# Designing a minibinder against RecX

The target is the regulatory protein RecX from Peptococcaceae, possibly a single domain of it.

Target sequence: MEAALDALSRRALTRHEVQERLDGKGYTSEESLGALRRLEEWGYLDDRRLALGYCQARARDGWAQARLRLTLSRRGVDRAVIDEVLAEVYAEGLELELCIEQVRKLREEEEKKAERRRRPGEAHFGAGLAAASPRQRIGAKLLQRGFPMDVVVKALDNFYKPN

Starting binder sequence: MVRIVKTYKDANGRKKELEVEAREDGILATITDEDGNKVSQSFKRDGRKPVPVFVTQAPDYSLVQVNVNLKLKDGKIEGMEVEVKPLEIE

Here is the predicted structure of the unmutated complex.
């Protein structure tokens, strides 16, 4: 109990993260479970509240839902909780708005790169996406950030001809 | 019209089928998952001889980079090679 309270006083932790810290200190599973249950009863552990605040902050940073799902899953938050929180935070149209903003920024970066790259021989066949159009490169980046294809296509259509 | 079908495993080990069809104006990529769900995406090709490289998404949102090497004769598509590289979300 005391070790769990010390860890929580330093930063917000998921139930799973507290469990891992207690295991690392050599507590038995029965001891750890009892501490976790008490912390939940007292309101010191609340994975839903933690996930909600985390997702709200990361959405302001422009994170896509898929990235948050992976991150929260790795932190041990239950899938049902993740689904509920993401549905609440990413209300109608928000993910598209975030994606559109990132297209705008990535277009500016592509423009700067084009101005600096004045040596044609440095772009070669094996460079992968370097040979692709700006639309294709930006789309690939957004997909890797976790935006779904339909959102990426809609966002790109605001700046490029439909493909 | 040149068409190649490839099977691959995504980053999670799940089987996918990629069909790539090369056309005069672009590439049509279709991915079929194990349940038979399909997603198609078109990628425009300039009349020049660029190497078509793109990233696309399967029905389950898994990502794949597709490298397409077109073999041209007198500006016409004579053949095609396709390489696939499954990707993870960053």
């Amino acid at each position: 109990m005391e070790a769990a309270l010390d860890a929580l006083s330093r930063r917000a932790l998921t139930r799973h993260e507290v469990q891992e810290r207690l295991d690392g200190k050599g507590y038995t599973s029965e001891e750890s479970l009892g501490a976790l249950r008490r912390l939940e009863e007292w309101g010191y552990l609340d994975d839903r509240r933690l996930a909600l605040g985390y997702c709200q902050a990361r959405a302001r940073d422009g994170w896509a839902q898929a990235r948050l799902r992976l991150t929260l899953s790795r932190r041990g938050v239950d899938r049902a909780v993740i689904d509920e929180v993401l549905a609440e935070v990413y209300a109608e149209g928000l993910e598209l708005e975030l994606c559109i903003e990132q297209v705008r920024k990535l277009r500016e970066e592509e423009e700067k790169k084009a101005e600096r790259r004045r040596r044609p021989g440095e772009a070669h066949f094996g460079a992968g996406l370097a040979a692709a159009s700006p639309r294709q490169r930006i789309g690939a980046k957004l997909l890797q950030r976790g935006f779904p294809m339909d959102v990426v296509v809609k966002a790109l259509d605001n700046f490029y001809k439909p493909n | 019209m040149v068409r190649i079908v490839k099977t691959y495993k995504d980053a999670n080990g799940r089987k996918k089928e990629l069909e790539v069809e090369a056309r005069e104006d672009g590439i049509l990529a279709t991915i079929t998952d194990e349940d038979g769900n399909k997603v198609s995406q078109s990628f425009k090709r300039d009349g020049r001889k660029p190497v078509p490289v793109f990233v696309t998404q399967a029905p389950d949102y898994s990502l794949v980079q597709v490298n397409v090497n077109l073999k041209l004769k007198d500006g016409k598509i004579e053949g095609m090679e396709v390489e696939v590289k499954p990707l993870e979300i960053e």

All structures and binding changes here are computed predictions for each variant, not measurements.

## Around target P148 and M149

Q: Might the K44->R/Q57->K variant be expected to bind more poorly than the starting design, our first reference?

A: Yes, much poorer binding is expected. Binder K44 rests against target N163, while binder Q57 meets target P148 and M149 and hydrogen-bonds to the M149 backbone. The variant cannot be placed reliably. Lysine may be a poor substitute for glutamine's neutral amide, but either mutation could be responsible.

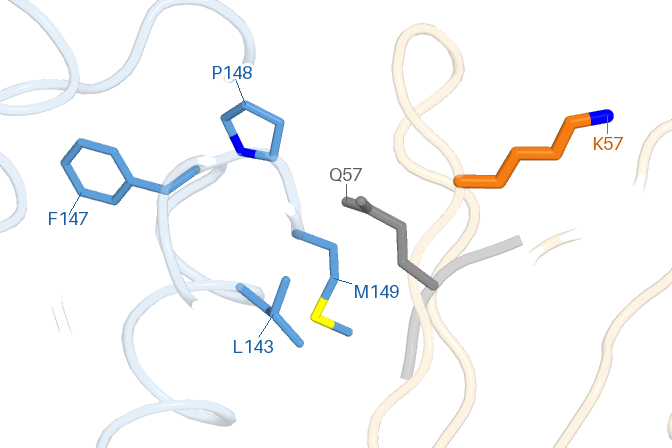
Q57->K laid onto the reference pose, with the old side chain gray, the new one orange, and target L143, F147, P148 and M149 blue. Here and below, any dashes link polar atoms that lie close in one sampled model; the text counts only contacts that most of the models share.

Q: Does T56->N/Y61->F gain or lose predicted affinity compared with the reference?

A: It loses a great deal. Binder T56 grazes target L143 and M149, and binder Y61 leans on target P148. With no dependable model of the new complex, the contacts don't explain so large a loss.

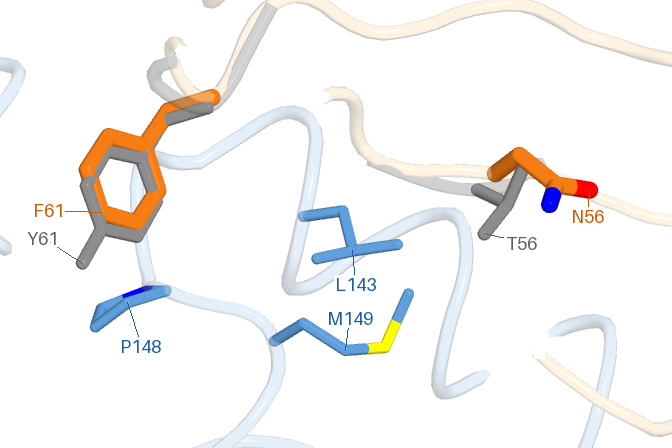
T56->N/Y61->F beside target L143, P148 and M149.

## The target's F125 loop and C-terminus

Q: Is S42->P/V51->L predicted to improve, impair or maintain binding?

A: It likely improves binding, and becomes the reference. Binder S42 has no steady partner, whereas the P42 backbone hydrogen-bonds to target N163. Binder V51 touches target F125, and the longer leucine reaches target H124 too. Proline may steady the backbone while leucine covers more ring surface, though this round cannot divide the credit.

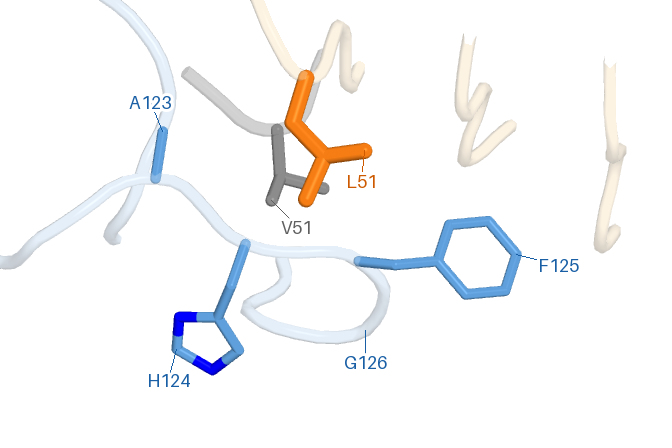
V51->L beside target A123, H124, F125 and G126.

## In and around the target's L143 helix

Q: Does I89->K cost us anything in predicted binding?

A: Yes, a lot. In the binder's tail, I89 lies against target G146, and the lysine variant has no convincing placement. Glycine lets a hydrophobic side chain settle close to the backbone, where a charged group would plausibly pay for shedding its water.

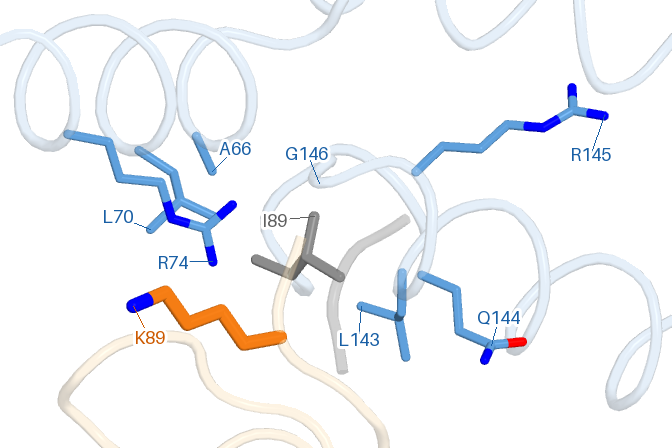
I89->K laid onto the reference pose, near target L70, R74, R145 and G146.

Q: Might F54->L/V55->M be expected to weaken binding?

A: Yes, far weaker binding is expected. On binder strand 5, F54 only brushes target Q136, but V55 nestles among target L129, A140 and L143. The variant's position is uncertain. Methionine may be too long for that hydrophobic patch, although losing the neighboring ring could also matter.

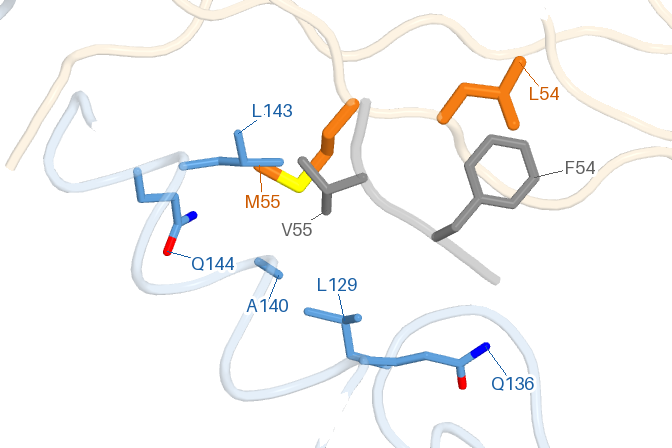
F54->L/V55->M with target L129, Q136, A140 and L143.

Q: Does modelled affinity rise or fall with V55->Y/E90->R?

A: It falls sharply, and no clear binding mode emerges. Tyrosine could crowd the patch that holds binder V55. Binder E90, which touches target Q144 and shares a backbone-to-backbone hydrogen bond with it, reverses charge at the same time. Both rounds that enlarge V55 fare badly, suggesting limited room without proving it.

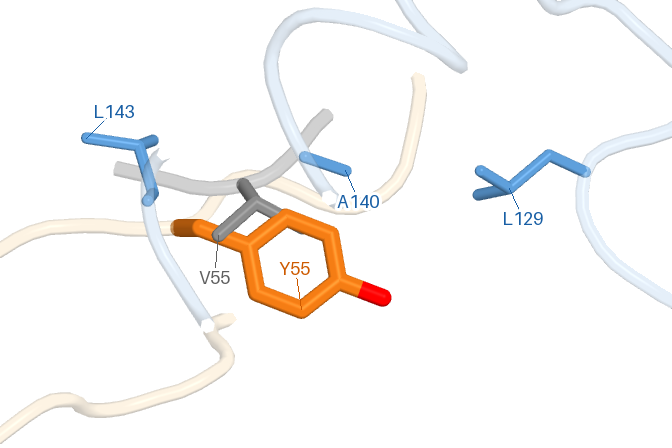
V55->Y among target L129, A140 and L143.

## The target loop from G128 to A132

Q: Should we expect V53->A to improve, impair or maintain binding?

A: It likely improves binding, and joins P42 and L51 in the reference. On strand 5, binder V53 contacts target G128, L129 and A132; alanine keeps G128 and L129. Binder P52 now meets target A131 and A132, and binder F43 meets target M149. The smaller side chain may let the sheet settle closer.

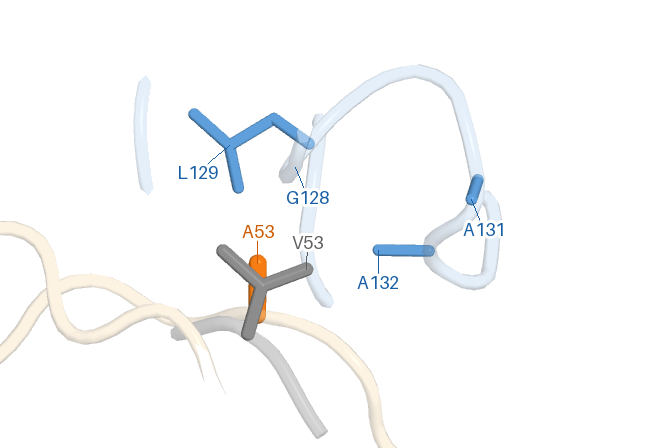
V53->A beside target G128, L129, A131 and A132.

## Target Q144 and M149

Q: Is there a predicted binding cost to E83->K/E90->M?

A: No, predicted binding holds, and the reference stays. Binder position 83, on strand 7, has no steady target contact with either charge. Binder M90 keeps glutamate's contact and backbone hydrogen bond with target Q144, and adds a backbone hydrogen bond to target R67 without evident benefit.

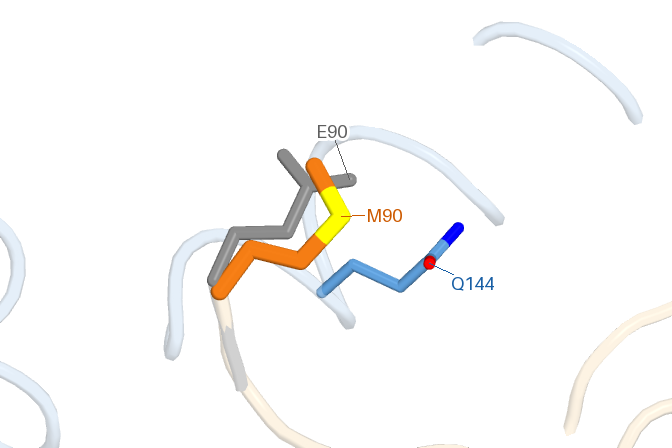
E90->M next to target Q144.

Q: Might Q41->T/K44->P be expected to bind more poorly?

A: Yes, poorer binding is expected. Binder position 41, on strand 4, still touches target M149, but proline gives up K44's contact with target N163. Binder F43 also leaves target M149, and a new contact between binder D46 and target S133 apparently fails to compensate. Either mutation could contribute.

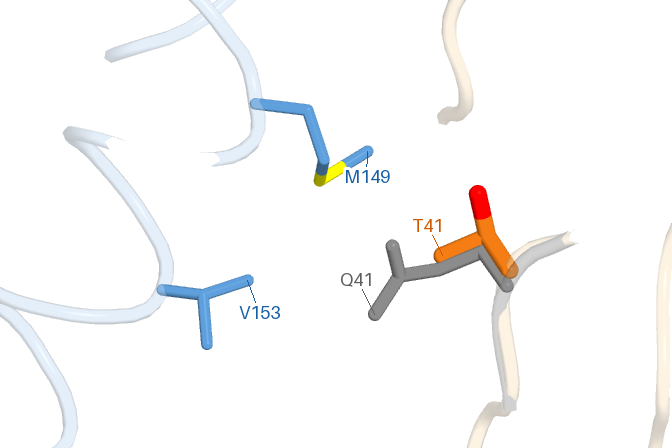
Q41->T near target M149 and V153.

Q: Does E90->M alone gain or lose predicted affinity?

A: Neither; predicted affinity is conserved, and the reference keeps E90. Both residues lie against target Q144 and bond to its backbone through their own, which probably explains why the charge is dispensable.

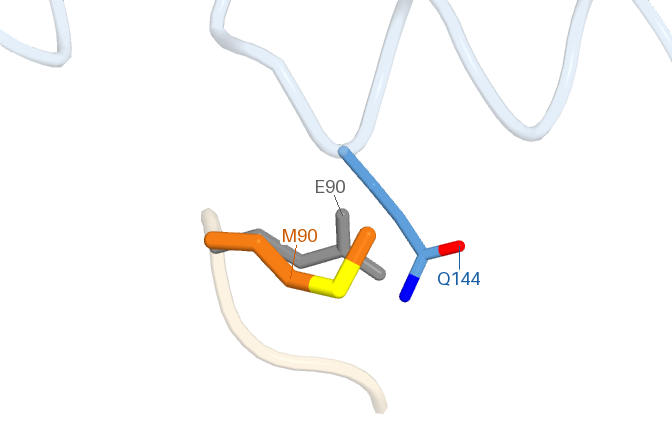
E90->M with target Q144.

Q: Is Q41->M likely to improve, impair or maintain binding?

A: It is predicted to impair it. Glutamine and methionine both touch target M149, so the contacts leave the loss unexplained. Offering a hydrophobic neighbor a more hydrophobic partner does not automatically help.

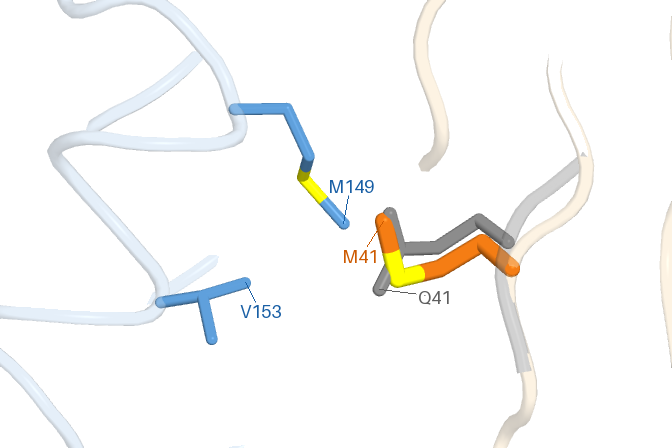
Q41->M near target M149 and V153.

## Across the binder's sheet

Q: Does N12->S/P52->A/E81->D/E83->K cost us any predicted binding?

A: No, it gains, and all four mutations enter the reference. Binder D81 and K83 now meet target F125, where neither glutamate had a steady contact. Binder position 12 still has no steady partner, and A52 only skims target A131, where proline engaged A131 and A132.

Elsewhere, binder P42 settles against target N163, and binder K44 gains a backbone hydrogen bond to target Q136. Binder L51 trades target Q136 for A123, while binder A53 loses target G128. Fuller enclosure of the target's F125 ring may explain the gain, but no mutation is isolated.

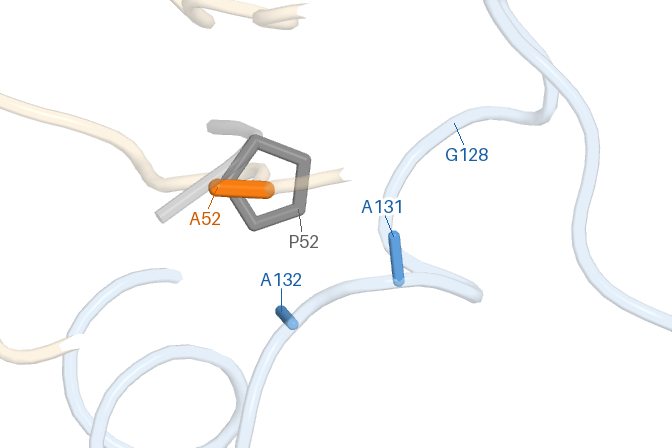
P52->A beside target G128, A131 and A132.

Q: Might Q41->F/Y61->G/N69->L/E90->W be expected to bind less well?

A: Yes, weaker binding is expected. Binder positions 41 and 69 still touch target M149 and F125, respectively. Binder G61 loses tyrosine's faint contact with target P148, and binder W90 retains only the backbone bond to target Q144. Binder F43 and F54 also leave target M149 and Q136, and binder K44 loses its backbone bond to target N163. The cost may be spread across the interface.

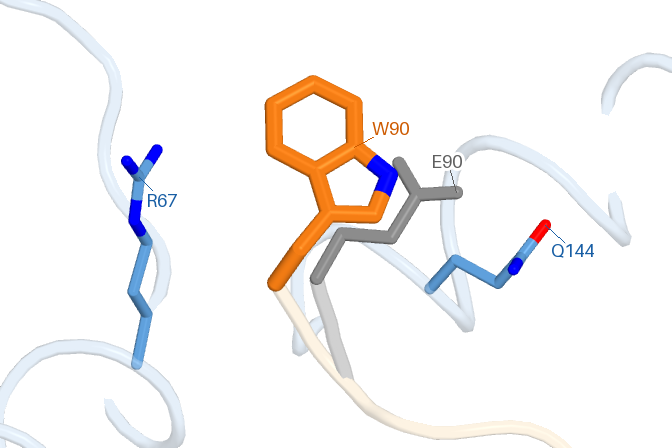
E90->W near target R67 and Q144.

Q: Does F54->I/Y61->L/L63->A/N69->L gain or lose computed affinity?

A: It loses heavily, leaving no trustworthy arrangement to inspect. In the reference, binder F54 meets target Q136, binder Y61 grazes target P148, and binder N69 touches target F125. Binder L63, on strand 6, covers target L143 and Q144. Alanine could leave that surface exposed, though it is only one suspect.

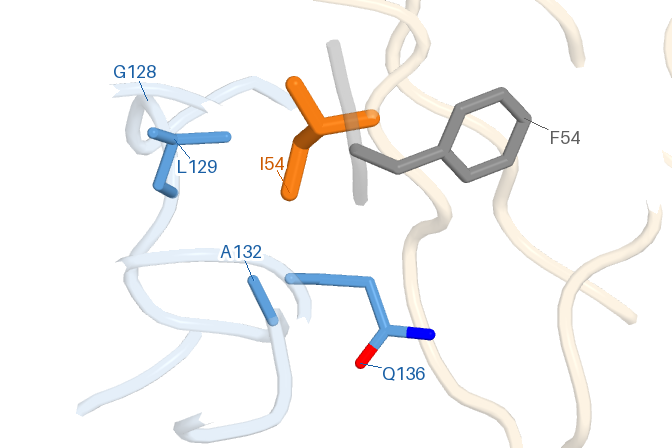
F54->I laid onto the reference pose, with target G128, L129, A132 and Q136.

Q: Would K44->W/L51->Y/F54->I/K83->F improve, impair or maintain predicted binding?

A: It likely impairs it severely. Binder W44 loses lysine's bonds to target Q136 and N163, binder I54 loses target Q136, and binder F83 loses target F125. Binder Y51 meets target A131 instead of A123, H124 and F125. Binder P42 and F43 also let go of target N163 and M149, although binder Q57 gains target L143. The added bulk may shift the whole sheet.

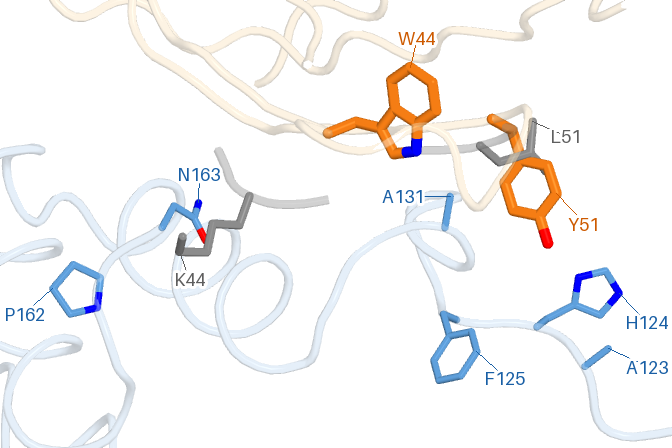
K44->W/L51->Y with target A123, H124, F125, A131, P162 and N163.

Q: Does L51->M/F54->W/L63->Y/E90->R cost us anything in modelled binding?

A: Yes, a great deal is lost. The reference residues span the interface, from the target's F125 loop to its Q136, L143 and Q144. Larger rings at binder positions 54 and 63 might crowd the target helix, but the variant's placement is too uncertain to tell.

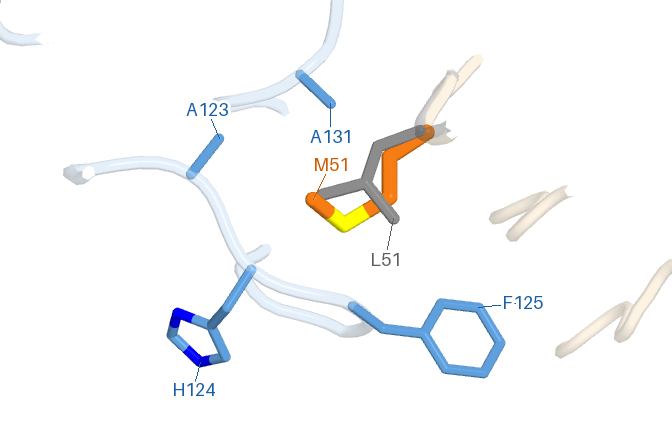
L51->M laid onto the reference pose, near target A123, H124, F125 and A131.

## The whole interface

The best design carries S42->P/V51->L, V53->A and N12->S/P52->A/E81->D/E83->K, and is predicted to bind far better than the start, with a confidently modelled interface.

Final binder sequence: MVRIVKTYKDASGRKKELEVEAREDGILATITDEDGNKVSQPFKRDGRKPLAAFVTQAPDYSLVQVNVNLKLKDGKIEGMDVKVKPLEIE

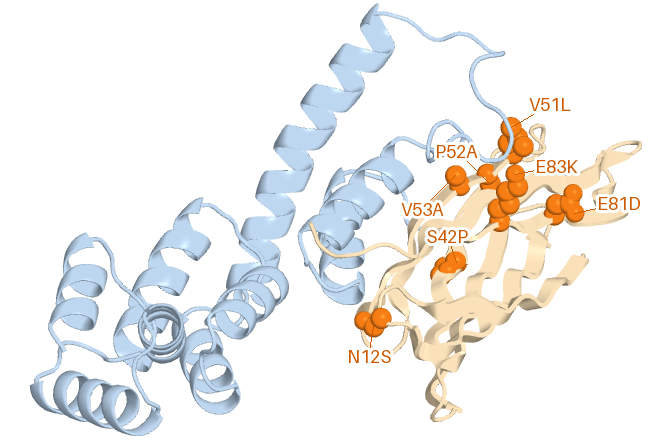
The final complex, with the target pale blue, the binder pale orange and side chains that differ from the start as orange spheres.

The predictions favor modest hydrophobic side chains at the center: a small A53 against the target's L129 loop, V55 among target L129, A140 and L143, and L63 over target L143 and Q144. In the tail, they favor hydrophobic I89 beside target L70 and G146. Target F125 is surrounded by binder L51 and the polar N67, N69, D81 and K83.

At the edges, the favored design keeps glutamines at binder positions 41 and 57 beside target M149, and binder F54 against target Q136. Backbone hydrogen bonds tie binder P42 and K44 to target N163, and binder position 90, where glutamate and methionine serve about equally, to target Q144.

The predictions argue against lysine at binder position 89 and methionine at 41. Less certainly, since these mutations come in combinations, they discourage enlarging V55, replacing K44, F54, Q57 or L63, and adding several bulky rings at once.